# Reading an antibody interface with a DUF2642 protein

The starting design is an antibody Fv modelled against a DUF2642 domain-containing protein from an unclassified Geomicrobium.

Target sequence, possibly a single domain: MIRWLLKCFCFRPQTLKGLLYKKVGKQVQVFTPFGVVSGTVVAVRGDYVVQIDADDREVLTNLWKIEMINEI

Starting design: VH: QVQLVQSGAEVAKPGTSVKLSCKASGYSSDRINQQWVKQRPGQGLEWIGTIFFGFDVAGYAQKFQGKATLTADKSSKTVYMHLSSLASEDSAVYYCARTQYDEKATEVYWGQGTSVTVSS VL: DIVMTQSHLSMSTSLGDPVSITCKASQDVGSYLAWYQQKPGQSPRRLIYSTSNRAIGVPDRFTGSGAGTDFTFTISSVQAEDLAVYYCQQKFGLTRTFGGGTKLEIK

This is the structural model for those sequences.
Amino acid sequence: MIRWLLKCFCFRPQTLKGLLYKKVGKQVQVFTPFGVVSGTVVAVRGDYVVQIDADDREVLTNLWKIEMINEI
Amino acid sequence: QVQLVQSGAEVAKPGTSVKLSCKASGYSSDRINQQWVKQRPGQGLEWIGTIFFGFDVAGYAQKFQGKATLTADKSSKTVYMHLSSLASEDSAVYYCARTQYDEKATEVYWGQGTSVTVSS
Amino acid sequence: DIVMTQSHLSMSTSLGDPVSITCKASQDVGSYLAWYQQKPGQSPRRLIYSTSNRAIGVPDRFTGSGAGTDFTFTISSVQAEDLAVYYCQQKFGLTRTFGGGTKLEIK
Repeated sequence: MIRWLLKCFCFRPQTLKGLLYKKVGKQVQVFTPFGVVSGTVVAVRGDYVVQIDADDREVLTNLWKIEMINEI
Repeated sequence: QVQLVQSGAEVAKPGTSVKLSCKASGYSSDRINQQWVKQRPGQGLEWIGTIFFGFDVAGYAQKFQGKATLTADKSSKTVYMHLSSLASEDSAVYYCARTQYDEKATEVYWGQGTSVTVSS
Repeated sequence: DIVMTQSHLSMSTSLGDPVSITCKASQDVGSYLAWYQQKPGQSPRRLIYSTSNRAIGVPDRFTGSGAGTDFTFTISSVQAEDLAVYYCQQKFGLTRTFGGGTKLEIK
């Protein structure tokens, strides 16, 4: 039952930013306390990631709110 | 309502370059992307690339890597496509399409098309 | 790049009849699939996005379905104004790919 979630300290903004840069151009699920954002990663800025969803909308997610990511 | 107005028809010699423009008028959002699409006479649609205004990011079809370059001028709400090393196969109509959204809807607007003719 | 294949270059139907147009992807594109209509002499128009969602102002006779690699676009009751070429487009990742197009002709 112990999930990757116990490693939330590994998702500090700088570490997570590096991980997300490797996902640019990829379909990614971004999990937050408020829901899941699915889409293509198009940019990573200092404190957020930008994804494009299936409706071509740009969705910005603050890095500090991200609990998990999953490439799909 | 947003209208996309593309630059006028071009006639160019092989080996030269051309820069096409696509200007939005009317309401505009900061959260937009624009794609460029090629269509040769009697042929289907070919995606060239898409530019995401807010982040200076563009994706291109492999076929158009090195052929097409997309840039944007946010203040004038204009996207440009530069086509290099023109050849006869570059003769086509080029469409731009803009996706923009607000809380109510996501809209896709198409320009009228720009004809490019590469004459020998 | 992902290849999108529309197996029929043209299809012929009668007014009021249903018609279905298919599109196959060379790899799994999830639900990231749109359908466009291009009438003679006009710019394209988006009809369907995210596989099955109609764009604003699109009549409900136009529907989309499918997932992964196999997608279908259906007109439940063909009208005269539906004479056009129909294209699928995948939007998986940073690249896009149109299918080759299917021309709908009305008998």

All structures and binding outcomes here come from computer prediction, not measurement. Numbering is sequential along each chain. HC and LC mark the binder's heavy and light chains, and residues without either label belong to the target.

The Fv sits across several strands and the turn around D55 and D56. LC R46 forms a salt bridge with D55, while LC K91 and LC R96 pair with D56. The third heavy-chain loop lies along D55 through E58, and HC F55 covers a largely nonpolar patch including A43 and V50. Light-chain loops reach Q27, G25 and T40.

Each trial is compared with the reference, the best design so far.

## Trial 1: HC T99E + HC Y101D

HC T99 rests against D56, and HC Y101 lies along R57 and E58, hydrogen bonding to the E58 backbone. What happens when both become acidic?

Prediction: The variant underperforms in silico, and its placement on the target is uncertain. Repulsion from D56 and E58 is a plausible cause, though neither substitution is tested alone.

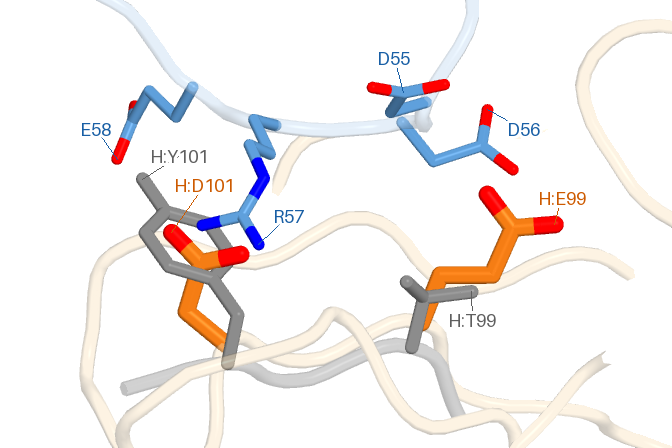
HC T99E + HC Y101D near target D55, D56, R57 and E58, with old side chains gray, new ones orange and target residues blue. Only one of the repeated predictions is pictured each time, with dashes for its possible hydrogen bonds; the description keeps to bonds found in a majority of the models.

## Trial 2: HC Y101T + LC Y32F

HC Y101 spans R57 and E58. LC Y32 touches Q27, D53 and A54 and hydrogen bonds to Q27 and the S38 backbone. How does the design fare without these tyrosines?

Prediction: The modelled interaction is about the same. HC T101 keeps R57 but loses E58, while LC F32 gives up the hydrogen bonds and adds contact with G39. Gains and losses may cancel.

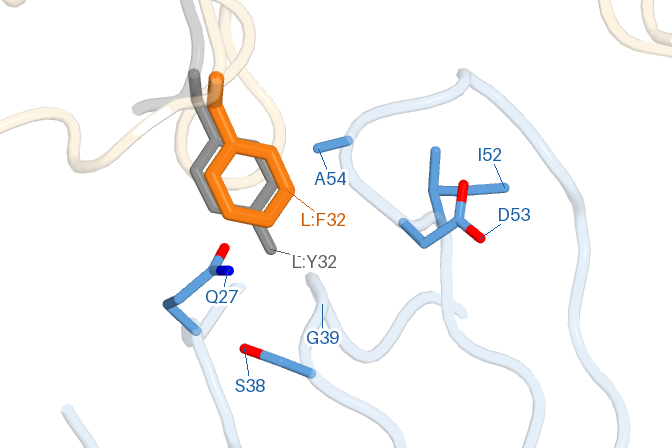
LC Y32F beside target Q27, S38, G39, D53 and A54.

## Trial 3: HC Y101W

What does a larger ring do where HC Y101 meets R57 and E58?

Prediction: Computed binding is essentially unchanged. Tryptophan touches both residues but lacks the bond to the E58 backbone. Extra ring area seems to offer little here.

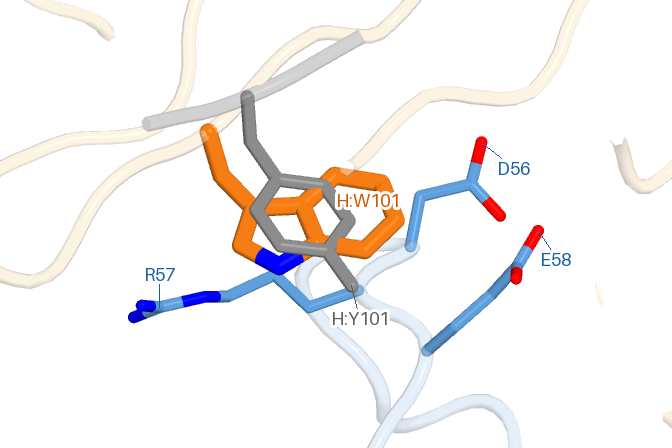
HC Y101W beside target D56, R57 and E58.

## Trial 4: HC V57L + HC Y101T

HC V57 only grazes V42 and A43, while HC Y101 lies against R57 and E58. What follows from lengthening the first and shortening the second?

Prediction: The variant performs on a par with the reference in silico. HC L57 reaches V24 and V42, and HC T101 touches R57 and bonds to the D56 backbone. Several nearby hydrogen bonds disappear, perhaps offsetting the new contacts.

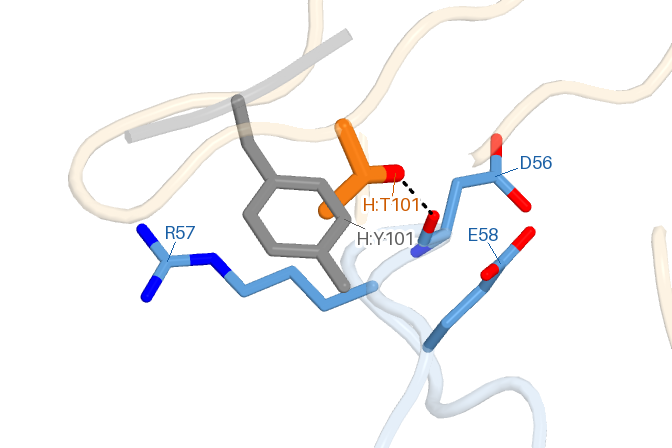
HC Y101T beside target D56, R57 and E58.

## Trial 5: HC V57L + LC Y32F

HC V57 sits at the fringe of V42 and A43, and LC Y32 hydrogen bonds to Q27 and S38. What if both substitutions are made with HC Y101 left in place?

Prediction: The pair is predicted to stabilize the complex and enters the reference. HC L57 settles against V24 and V42, and LC F32 covers Q27, S38, G39, D53 and A54. Closer nonpolar contact probably outweighs the lost hydrogen bonds, although this trial cannot divide the credit.

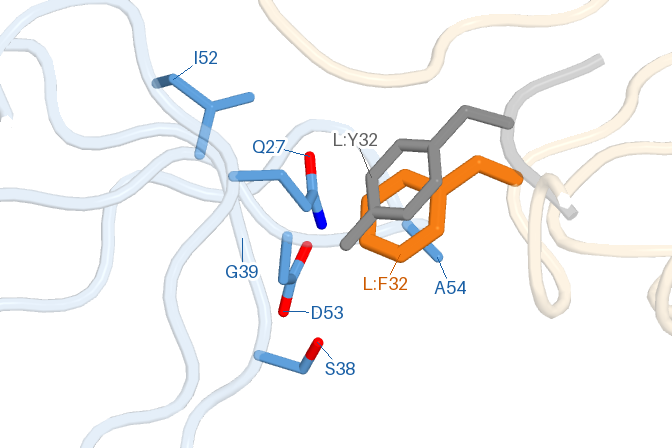
LC Y32F against target Q27, S38, G39, D53 and A54.

## Trial 6: HC F52Y + LC Y49R

HC F52 touches I52, and the framework residue LC Y49 leans on D55. How does the interface respond to an added hydroxyl and a positive charge?

Prediction: The modelled interaction gets far weaker, with no reliable binding arrangement. The hydroxyl may be poorly suited to the space beside I52, or arginine may lack the support the ring gave D55.

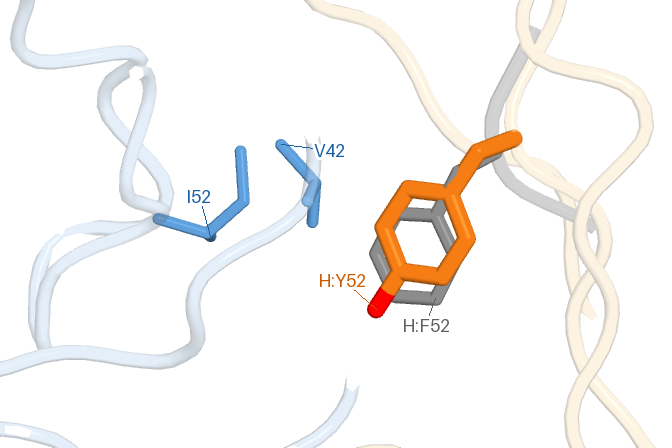
HC F52Y near target V42 and I52, with the variant laid onto the earlier design's pose.

## Trial 7: HC F55Y

In the reference, HC F55 contacts V42, A43, R45, V50 and E58. What does a hydroxyl do on this ring?

Prediction: The variant is predicted to bind better, and HC Y55 is carried forward. It loses R45 but keeps the other contacts and hydrogen bonds to E58. Tyrosine likely suits a nonpolar patch with a carboxylate at its edge.

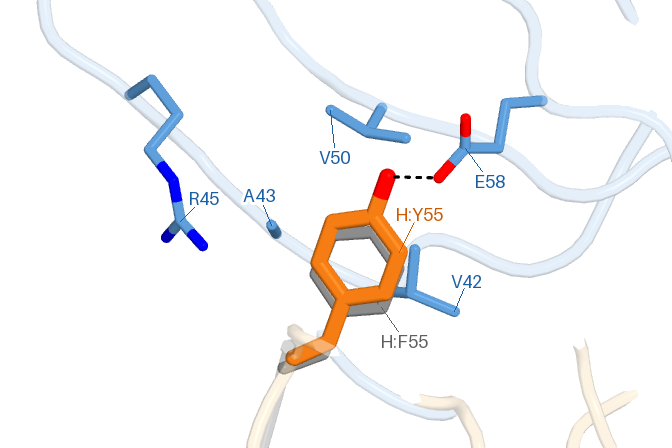
HC F55Y among target V42, A43, R45, V50 and E58.

## Trial 8: HC Y101L + LC N53K

HC Y101 now rests only on R57, and LC N53 has no lasting contact with the target. How do leucine and lysine compare?

Prediction: This design outperforms the reference in silico and replaces it. HC L101 merely brushes R57, whereas LC K53 forms a salt bridge with D55. LC R46 also gains a salt bridge with D56. Better charge pairing is the likely explanation, but the substitutions are not separated.

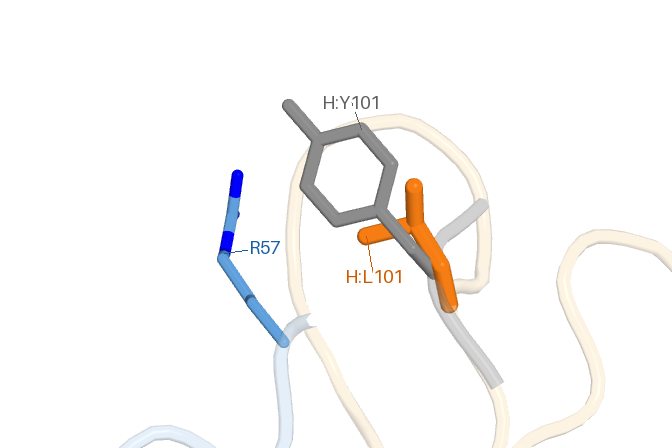
HC Y101L beside target R57.

## Trial 9: HC T106K + LC S50H

HC T106 touches D56 and bonds to the D55 backbone. LC S50 hydrogen bonds to the backbone of A54 and D55 and to the D55 side chain. What do larger residues do here?

Prediction: Modelled binding holds steady, so the reference stays. HC K106 lies against R57 without pairing with an acid, and LC H50 keeps the D55 side-chain bond. New contacts elsewhere, including a salt bridge from HC R31 to E58, may compensate for the lost backbone bonds.

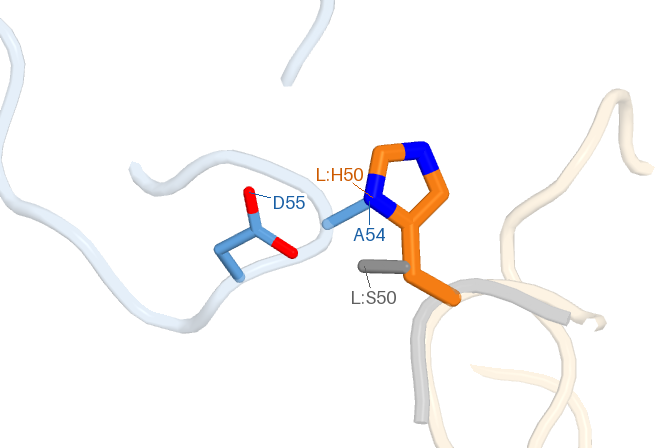
LC S50H beside target A54 and D55.

## Trial 10: LC L94F

LC L94 sits against G25. What happens with an aromatic ring in its place?

Prediction: The substitution is predicted to destabilize the complex severely. LC F94 touches G25 and T40, while HC K104 and HC T106 lose their backbone-mediated bonds with R57 and D55. The local contacts do not explain so large a drop, but the ring may disturb how the Fv sits.

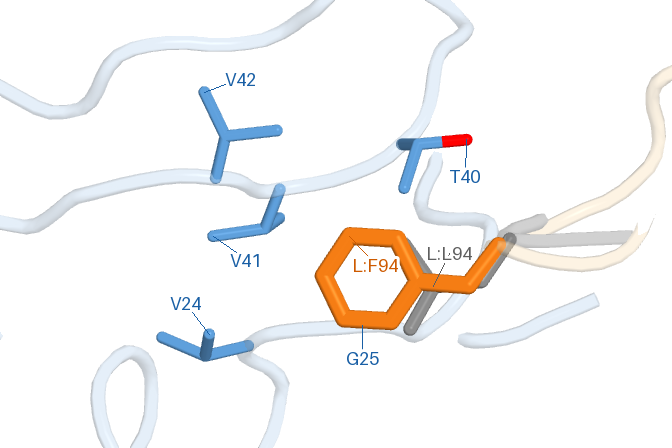
LC L94F near target V24, G25, T40 and V42.

## Trial 11: LC F32Y

LC F32 covers Q27, G39, D53 and A54. What does restoring the original tyrosine do?

Prediction: The variant is predicted to bind worse. Hydrogen bonds to Q27 and S38 form, but contact with G39 is lost. This isolated change favors phenylalanine, perhaps because those bonds do not repay the cost of taking the hydroxyl out of water.

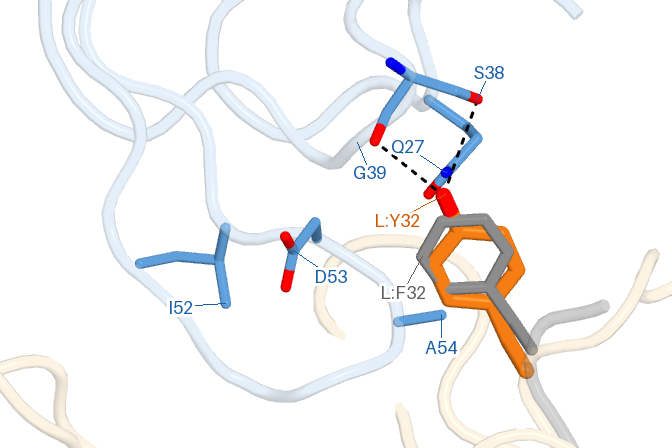
LC F32Y beside target Q27, S38, G39, D53 and A54.

## Trial 12: HC Y55V + LC Y49K

HC Y55 spans V42, A43 and V50 and bonds to E58, while LC Y49 supports D55. How do nonaromatic replacements fare?

Prediction: They underperform by a wide margin in silico. HC V55 retains only V42 and A43, and LC K49 hardly reaches D55. Either lost ring could matter. As in trial 6, a positive charge at LC 49 accompanies a large decline, again with a second substitution.

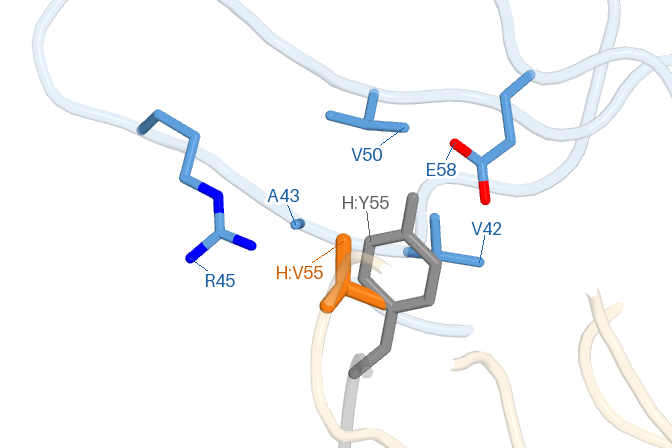
HC Y55V among target V42, A43, V50 and E58.

## Trial 13: LC F32L + LC L94M

LC F32 lies over Q27, G39, D53 and A54, and LC L94 meets G25. Do other hydrophobic side chains serve equally well?

Prediction: The modelled interaction gets weaker. LC M94 still meets G25, but LC L32 loses G39 and D53, and neighboring LC S50 loses part of its hold. Leucine probably covers this surface less well than a flat ring, though methionine may also contribute.

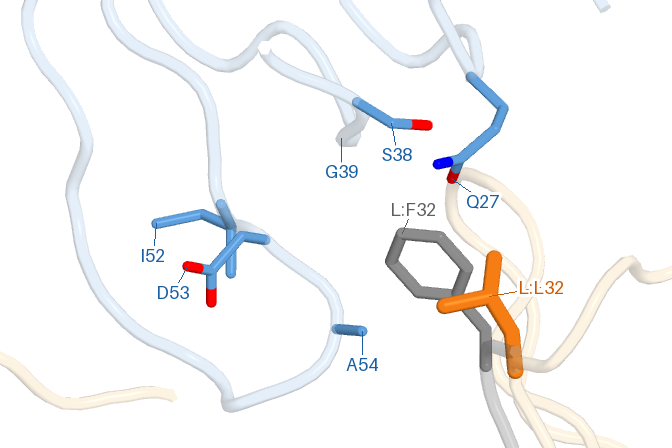
LC F32L beside target Q27, G39, D53 and A54.

## Trial 14: HC N33S + HC A105D

HC N33 is in marginal contact with D56, as is HC A105 with R57. What comes of changing these peripheral residues?

Prediction: The variant is predicted to bind worse, and the Fv shifts position. HC S33 skims E58, HC D105 finds no steady partner, and HC T106 lets go of D55 and D56. Added negative charge near this acidic turn may be responsible.

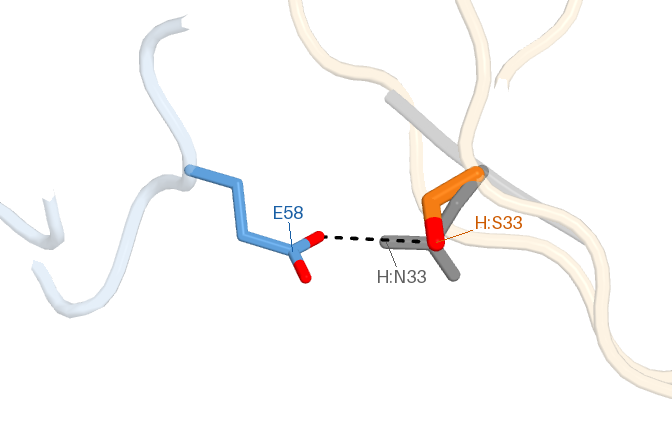
HC N33S near target E58, with the old binder laid onto the new pose.

## Trial 15: HC R31L + LC F92M

HC R31 has no persistent target contact, and LC F92 touches Q27 and I72. What do leucine and methionine bring?

Prediction: The modelled interaction gets stronger, and both join the reference. HC L31 remains without a steady partner, and LC M92 touches the same residues as before. The contacts leave the gain unexplained, although flexible methionine might fit more comfortably.

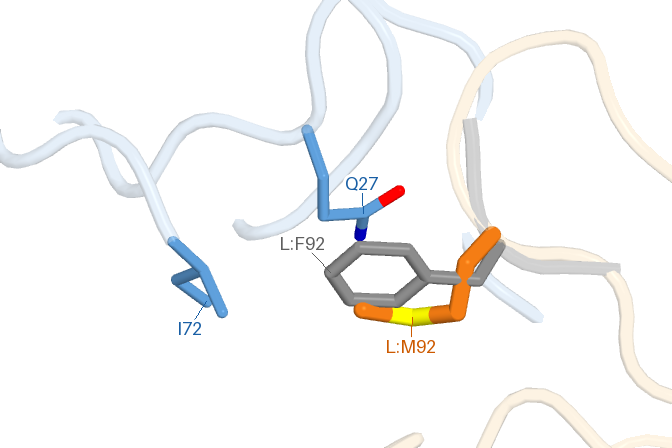
LC F92M beside target Q27 and I72.

## Trial 16: LC S50K + LC M92S

LC S50 hydrogen bonds to A54 and D55, and LC M92 lies against Q27 and I72. What if the first becomes long and basic, and the second small and polar?

Prediction: The pair is predicted to destabilize the complex. LC K50 forms a salt bridge with D55 but loses serine's hydrogen bonds, and LC S92 no longer reaches I72. The salt bridge apparently cannot cover these losses.

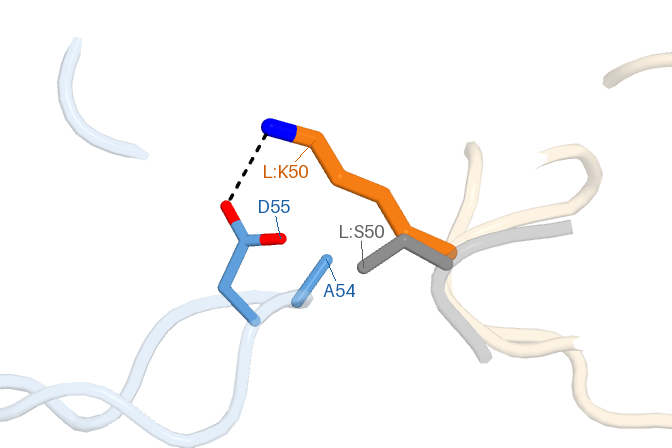
LC S50K beside target A54 and D55.

## Trial 17: LC S31R + LC M92Y

LC S31 lightly touches A54, while LC M92 meets Q27 and I72. What is the effect of enlarging both?

Prediction: The variant falls behind the reference in silico. LC R31 gains no partner, and LC Y92 trades nonpolar contact with I72 for a hydrogen bond to its backbone. That exchange may be unfavorable, but arginine's role is unresolved.

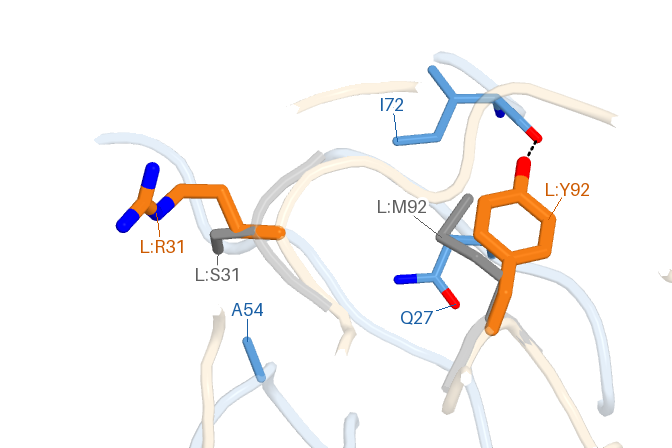
LC M92Y + LC S31R near target Q27, A54 and I72.

## Trial 18: LC S50E

LC S50 touches A54 and hydrogen bonds to both A54 and D55. How does glutamate behave here?

Prediction: It is predicted to bind worse. LC E50 keeps only the A54 contact, and LC K53 no longer lies against D55. Glutamate likely repels D55, and it cannot donate serine's hydrogen bonds.

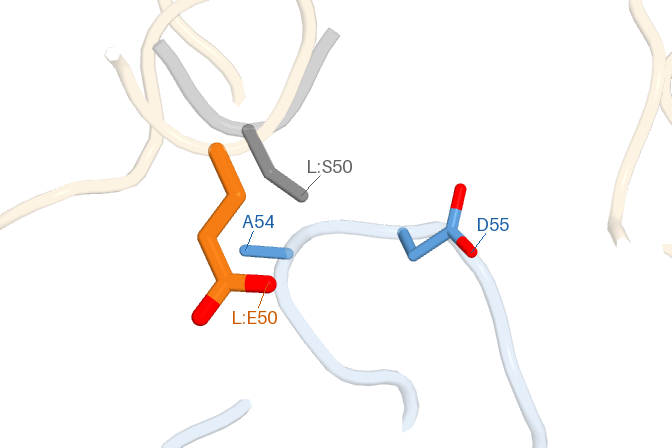
LC S50E beside target A54 and D55.

## What this target wants from a binder

The best design comes from trial 15. It carries HC R31L + HC F55Y + HC V57L + HC Y101L + LC Y32F + LC N53K + LC F92M. Its interface is modelled with confidence, and it is predicted to bind far better than the start.

Final design: VH: QVQLVQSGAEVAKPGTSVKLSCKASGYSSDLINQQWVKQRPGQGLEWIGTIFFGYDLAGYAQKFQGKATLTADKSSKTVYMHLSSLASEDSAVYYCARTQLDEKATEVYWGQGTSVTVSS VL: DIVMTQSHLSMSTSLGDPVSITCKASQDVGSFLAWYQQKPGQSPRRLIYSTSKRAIGVPDRFTGSGAGTDFTFTISSVQAEDLAVYYCQQKMGLTRTFGGGTKLEIK

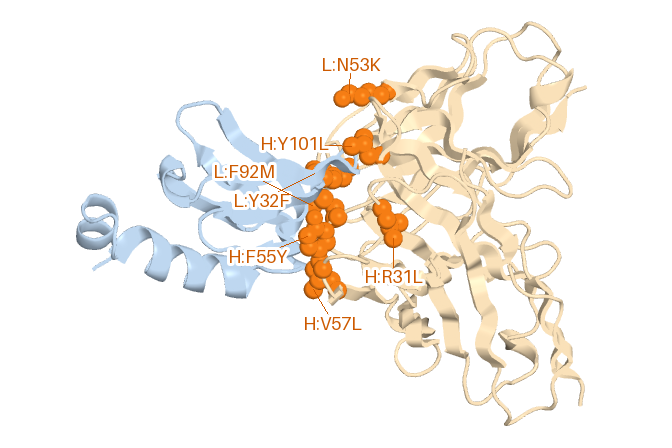
The whole final complex, with the target pale blue, the binder pale orange and side chains that differ from the start as orange spheres.

The predictions favor surrounding D55 and D56 with positive charges and hydrogen-bond donors. LC K53 pairs with D55, LC R46 and LC K91 pair with D56, and the small hydroxyl residues LC S50 and HC T106 bond to the turn's backbone. Placement matters, since no variant adding a positive charge at LC 31, LC 49, LC 50 or HC 106 improves predicted binding.

On the strands, the predictions favor well-fitted hydrophobic side chains: phenylalanine at LC 32 over Q27 and G39, and tyrosine at HC 55, covering V42, A43 and V50 while bonding to E58. Leucine at HC 57 and methionine at LC 92 belong to favored pairs, and HC 101 tolerates several uncharged residues.

The predictions argue against acidic residues near D55 through E58, a hydroxyl on the LC 32 ring, and phenylalanine at LC 94, where leucine meets G25. They also favor keeping HC F52 and LC Y49, though that evidence comes only from paired substitutions.